# Nanobody replacements against Mycosarcoma maydis cofilin

The nanobody covers a helix on the surface of cofilin, an actin-binding protein, here from Mycosarcoma maydis. Its framework and its complementarity-determining regions (CDRs) lie along this helix, with the framework also meeting cofilin's N-terminus and CDR3 reaching a neighbouring strand.

Target sequence: MSSGVKVSQECLDKFQELKLGKKIKYIIYSLNDKNTEIVVQNTSTSTSYDDFLAELPPTECRYAIYDFEYEKGDAGKRNKICFFSWSPDDAKIKPKMVFASSKDALRKALVGISTEIQGTDFSEVSYDTVLDKVSRSTF

Starting nanobody: EVQLVESGGRLVRTGGSLRLSCAASGFTVSRNDNGWFRQAPGKEREVVAAISPNGDSTWHADFVKGRFTISRDNAKNTVYLQMNSLKPEDTAVYYCAAIVRYRIGGGVNRKIYWGQGTQVTVSS

All structures, and all verdicts on whether binding rises, falls or holds, are computed rather than measured. Numbering is sequential along each chain and follows no antibody scheme. Each variant is built on and compared with the parent, the best design up to that point.

## W59D

W59, in CDR2, rests against target K94 on the covered helix. With aspartate there, computed binding goes up, and the variant becomes the parent. D59 still touches K94, and nanobody H60 gains a backbone hydrogen bond to that lysine. A smaller, negative side chain may let the backbone approach the positive residue, though no salt bridge appears.

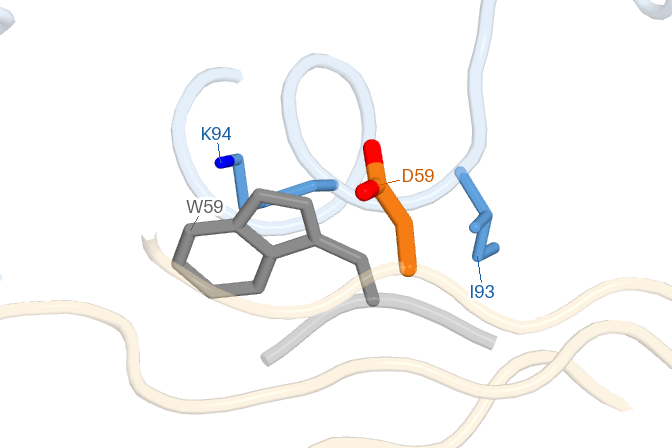
W59D beside cofilin I93 and K94, with the old side chain gray, the new one orange and target residues blue. Each close-up shows one of several predicted models, with close polar atoms joined by dashes; the discussion ignores those that don't recur across predictions.

## A50L/I112H

A50 in CDR2 contacts target I93, while I112 in CDR3 lies against target A100 and S101. The variant underperforms badly in silico and is dropped. No reliable bound arrangement emerges, so contacts cannot explain the loss. Leucine may crowd the helix, or histidine may fit poorly where an aliphatic side chain sat.

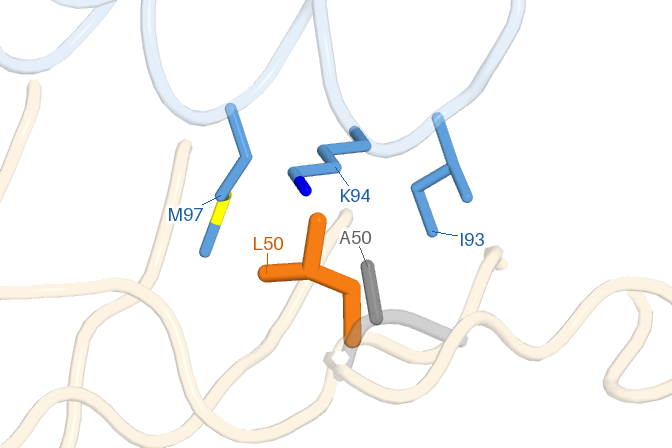
A50L with cofilin I93, K94 and M97.

## N34E/A97W

N34 in CDR1 and A97 in CDR3 both only graze target M97. Computed binding goes down sharply, and the parent stays. The complex cannot be modelled with confidence. A new charge or a bulky ring near the hydrophobic methionine could be responsible, but their effects are not separated.

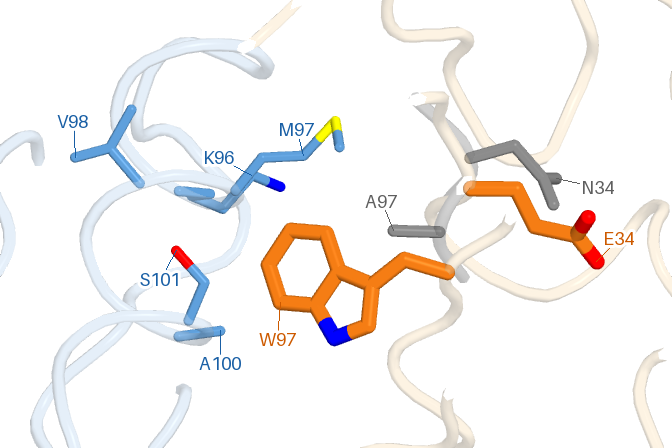
N34E/A97W near cofilin K96, M97, V98, A100 and S101.

## D59W/R110L

D59, against target K94, reverts to tryptophan. R110 in CDR3 forms a salt bridge with target E124, touches and hydrogen-bonds to target T120, and bonds through its backbone to target Q118. The pair outperforms the parent in silico and is carried forward.

L110 keeps the backbone bond and the packing against T120 but gives up arginine's polar contacts, and nanobody H60 loses its bond to K94. Nanobody R101 now engages T120, and nanobody V108 meets Q118. Only R110L distinguishes this design from the start, so it accounts for the advance over that sequence, perhaps by letting its CDR3 neighbours settle onto the target.

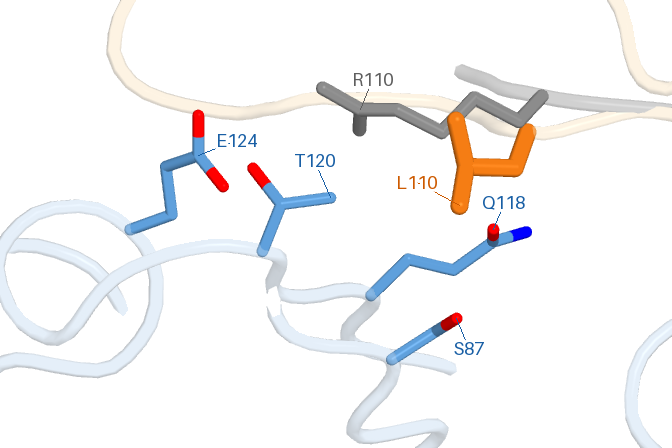
R110L among cofilin S87, Q118, T120 and E124.

## R101K/N109D

In CDR3, R101 pairs with target D89 and hydrogen-bonds to target T120, while N109 hydrogen-bonds to target Q118. Computed binding holds steady, so neither replacement is kept. K101 and D109 reproduce these interactions, which probably explains the tie. The framework gains contacts with cofilin's N-terminus to no evident benefit.

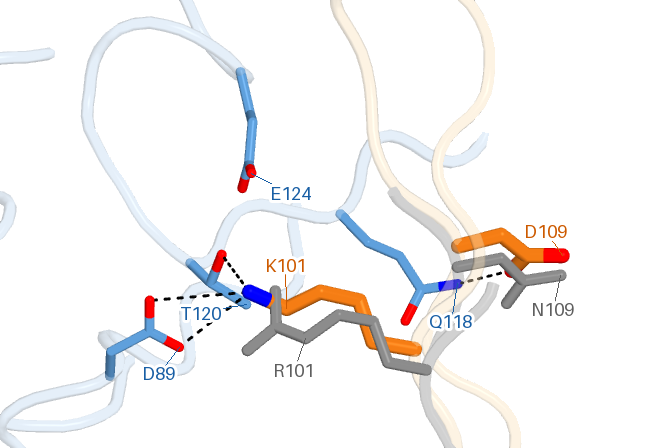
R101K/N109D with cofilin D89, Q118, T120 and E124.

## R103K/N109T

R103 in CDR3 only brushes target E124, and N109 has its hydrogen bond to target Q118. In silico, the variant matches the parent, which is retained. K103 forms a salt bridge with E124, while T109 nearly loses touch with Q118. The gain and loss may cancel, or both contacts may matter little.

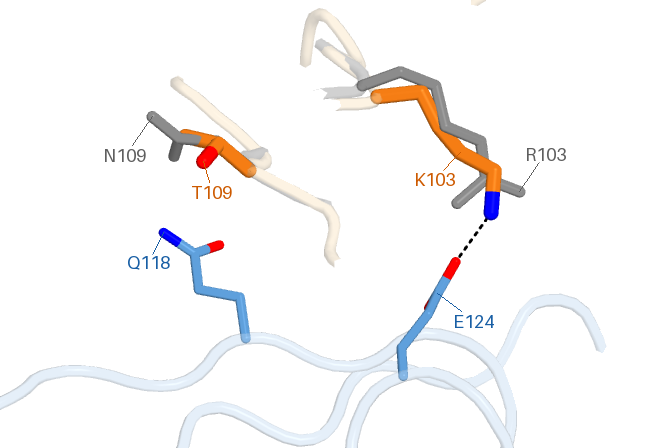
R103K/N109T beside cofilin Q118 and E124.

## S52Q/G107F

S52 in CDR2 sits against target I93, and G107 in CDR3 hardly reaches target E124. Computed binding goes up, making this the new parent. Q52 continues to touch I93, whereas F107 lies across target T129, D132, K133 and R136 on a helix near the C-terminus.

Even charged residues offer nonpolar stretches of side chain for an aromatic ring to cover. This added surface is the likelier source of the gain, although the pair alone cannot establish that.

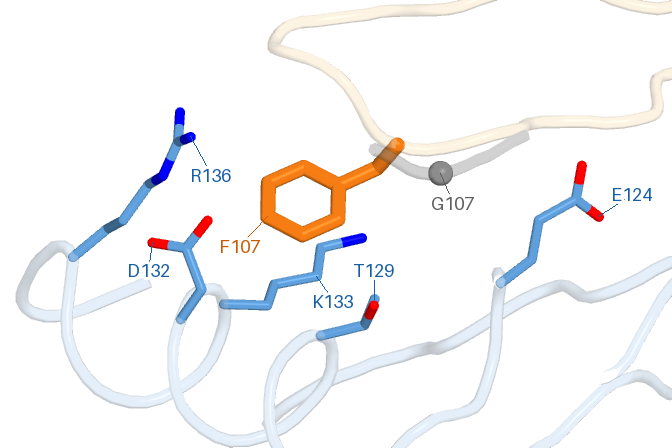
G107F with cofilin E124, T129, D132, K133 and R136.

## N34M

N34 in CDR1 makes only glancing contact with target M97. Methionine leaves computed binding about where it was and is not adopted. M34 is just as marginal a neighbour of M97, suggesting that extra hydrophobicity here buries little target surface.

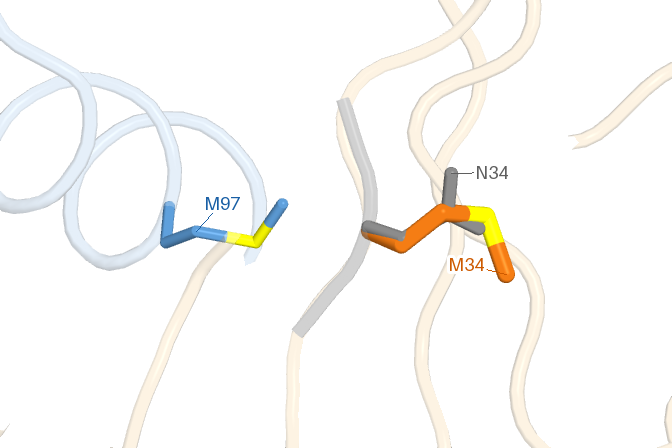
N34M next to cofilin M97.

## R101K/V108L

In this parent, R101 forms salt bridges with target D89 and E124 and hydrogen-bonds to target T120. V108, also in CDR3, touches target Q118 and E124. The variant ties in silico and is set aside. L108 extends onto target G119 and T120, while K101 keeps only the D89 bridge, so broader packing may offset lost polar contacts.

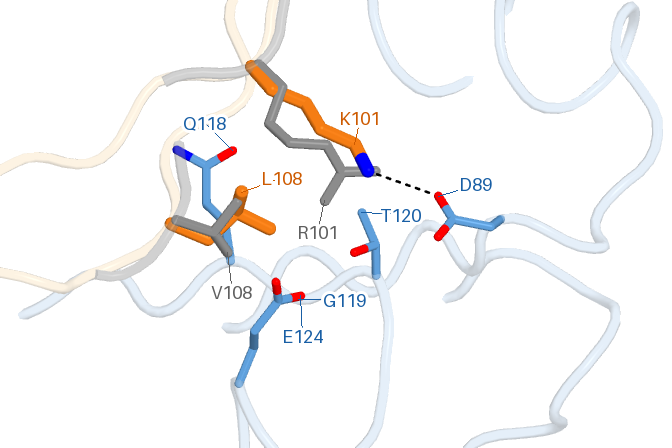
R101K/V108L among cofilin D89, Q118, G119, T120 and E124.

## R103K/G105E

R103 now forms a salt bridge with target E124, and the backbone of G105 in CDR3 hydrogen-bonds to target R136. Computed binding is essentially unchanged, and the parent stands. E105 keeps the backbone bond and adds a bridge to R136, but K103 has no lasting contact and nanobody R101 loses target D89. Charge pairs seem to be exchanged without net gain.

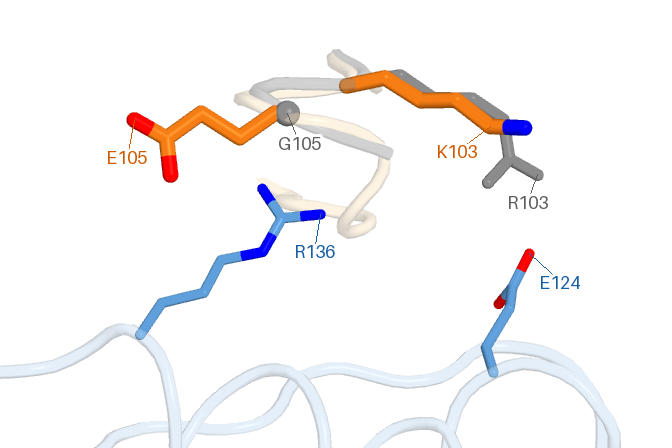
R103K/G105E with cofilin E124 and R136.

## N109D

N109 lies at the fringe of target Q118 in the current parent. Aspartate proves neutral in silico and is not kept. D109 does hydrogen-bond to Q118, but such a bond may merely repay the cost of taking both groups away from water.

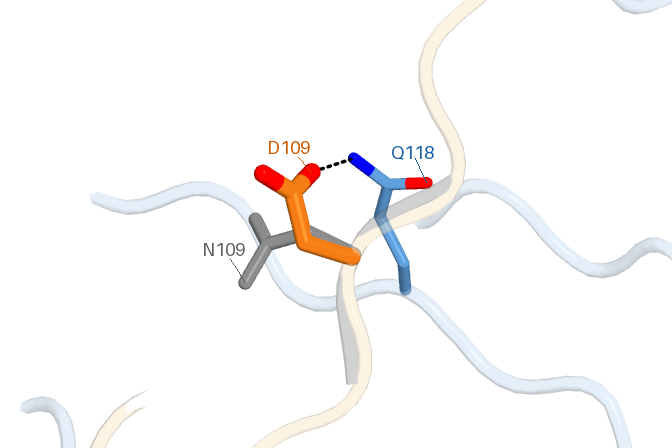
N109D beside cofilin Q118.

## Q52S

Q52, which contacts target I93, returns to the original serine. Computed binding stays level, and the parent keeps glutamine. S52 only skims I93, so that contact appears dispensable. Because this variant retains F107 without Q52, it assigns the earlier S52Q/G107F gain to the phenylalanine.

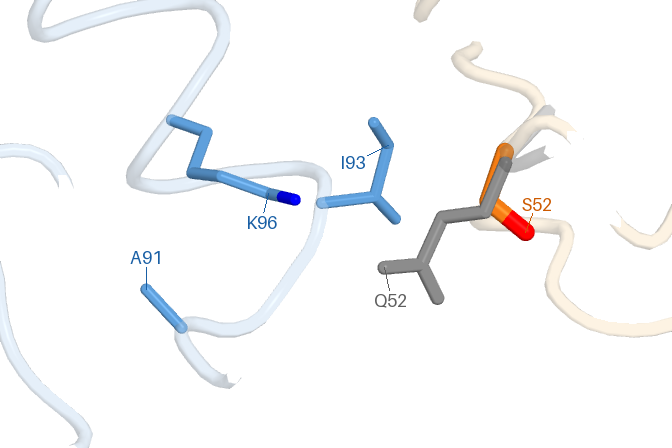
Q52S near cofilin A91, I93 and K96.

## V108L

V108, lying against target Q118 and E124, now becomes leucine on its own. The variant performs like the parent in silico and is not taken forward. L108 again adds target G119 and T120, but nanobody L110 loses its contact with T120. The leucines may be competing for the same patch.

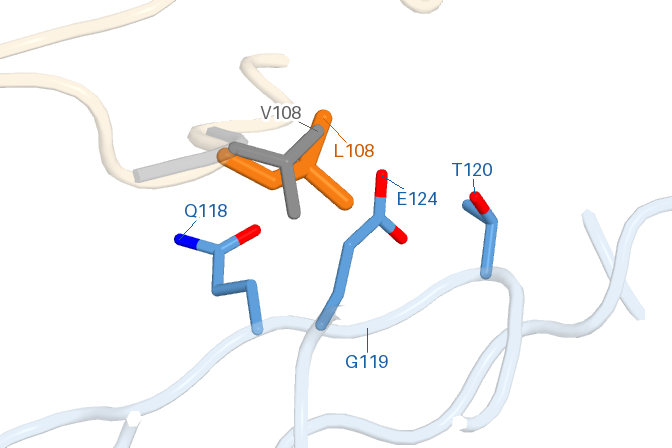
V108L with cofilin Q118, G119, T120 and E124.

## W59F/I99Q

W59 leans on target K94, and I99 in CDR3 covers target M97 and A100. Computed binding goes down, so the parent remains. F59 still meets K94, though nanobody V47 no longer does, and Q99 keeps A100 but loses M97.

A polar amide on this hydrophobic patch is the more plausible cause, since position 59 has already accepted a change as large as aspartate. Neither replacement is tested alone, however.

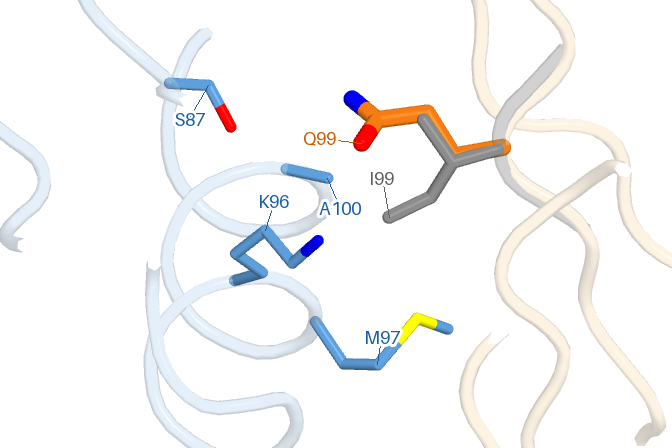
I99Q among cofilin S87, K96, M97 and A100.

## R101K

R101, which bridges to target D89 and E124 and hydrogen-bonds to target T120, is replaced by itself. Computed binding is preserved, and arginine stays. K101 makes all the same contacts, suggesting that a long, positive side chain suffices between these acidic residues.

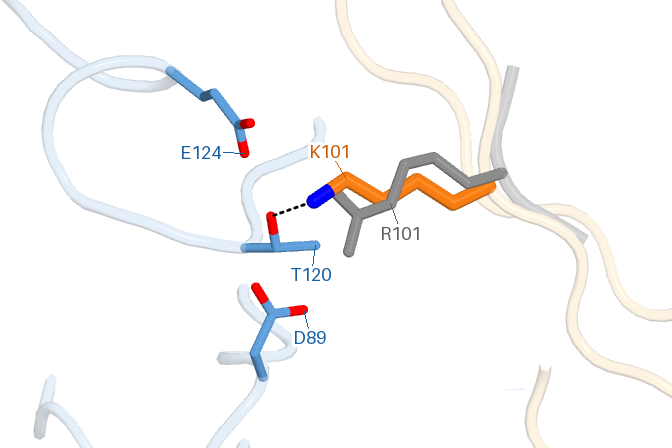
R101K with cofilin D89, T120 and E124.

## A50V/R101K

A50 touches target I93, and R101 engages target D89, T120 and E124. The combination is on a par with the parent in silico and is not adopted. V50 reaches target M97 as well as I93, K101 retains only the T120 hydrogen bond, and nanobody D33 loses target I93 and K96. Position 50 apparently accepts modest growth, possibly at its neighbours' expense.

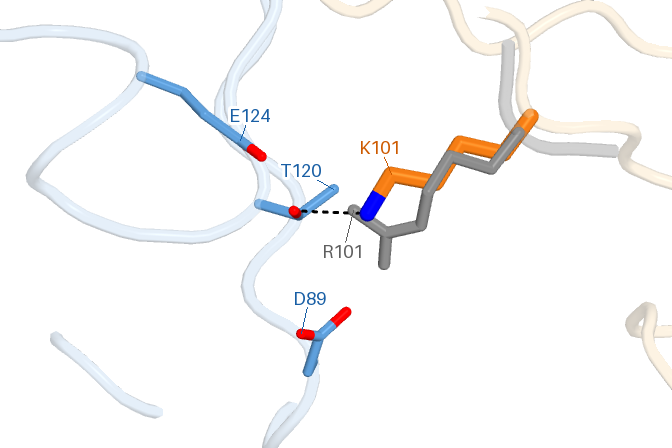
R101K beside cofilin D89, T120 and E124.

## D33L/Q52I

D33 in CDR1 forms a salt bridge with target K96, and both it and Q52 touch target I93. Computed binding shows no clear shift, leaving the parent in place. L33 lies against target K96 and M97, while I52 stays on I93. Nonpolar contact may substitute for the salt bridge, which does not appear essential.

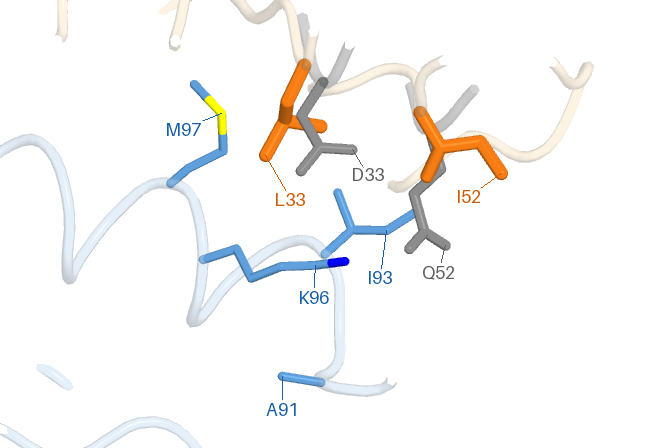
D33L/Q52I near cofilin A91, I93, K96 and M97.

## N34V/N109W

N34 and N109 make only faint contact with target M97 and Q118, respectively. The variant comes out even in silico, and neither replacement is retained. V34 remains peripheral, while W109 spreads over target E116 and Q118. The contacts do not explain why this extra packing brings no benefit.

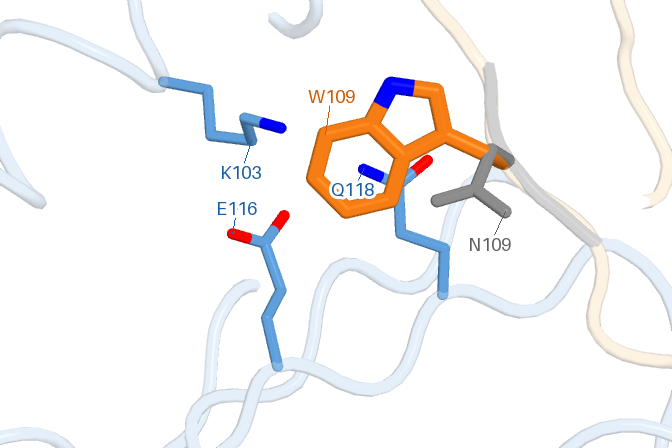
N109W with cofilin K103, E116 and Q118.

## L110T/I112H

L110 touches target T120 and bonds through its backbone to target Q118, while I112 covers target A100 and S101. The variant underperforms by a wide margin in silico and is discarded. T110 keeps the backbone bond and adds a hydrogen bond to Q118 but leaves T120. H112 still contacts A100 and S101, while nanobody F37 loses S101 and nanobody V108 loses Q118.

Both variants containing I112H fare very poorly, which suggests a cost to burying polar histidine against the helix. It is never isolated, though, and losing L110 may also contribute.

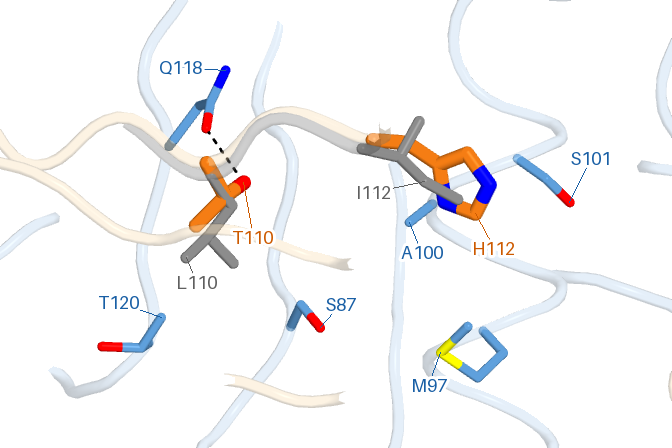
L110T/I112H among cofilin S87, M97, A100, S101, Q118 and T120.

## The final design: S52Q/G107F/R110L

The best design overall is: EVQLVESGGRLVRTGGSLRLSCAASGFTVSRNDNGWFRQAPGKEREVVAAIQPNGDSTWHADFVKGRFTISRDNAKNTVYLQMNSLKPEDTAVYYCAAIVRYRIGGFVNLKIYWGQGTQVTVSS

It far outperforms the starting nanobody in silico, and its interface is modelled with confidence. R110L and G107F account for the predicted gain, S52Q is roughly neutral, and position 59 is back to tryptophan.

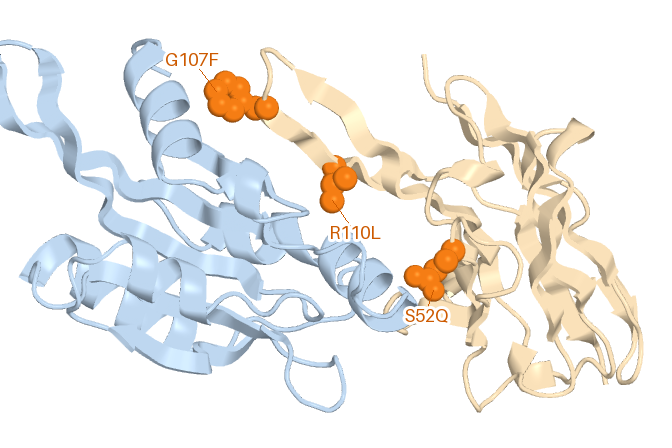
The whole final complex, with cofilin pale blue, the nanobody pale orange and side chains that differ from the start as orange spheres.

## What this target wants from a binder

The predictions favor a largely nonpolar face against the cofilin helix spanning I93 to S101. Nanobody F37, V47, A50, I99, I112 and W114 supply it, with aliphatic side chains apparently preferred at 99 and 112 and a small one at 50. Target K94 accepts either tryptophan or aspartate at nanobody position 59.

In CDR3, they favor phenylalanine at 107 to cover target T129, D132, K133 and R136, and leucine at 110 to rest on target T120 while its backbone bonds to target Q118. Arginine or lysine at 101 complements target D89 and E124. Nanobody positions 33, 52, 103, 105, 108 and 109 tolerate the alternatives tried, and extra contacts there bring no clear computed gain.

The replacements to avoid, with the caveat that each is seen only in a pair, are polar residues at nanobody positions 99, 110 and 112, leucine at 50, tryptophan at 97 and glutamate at 34.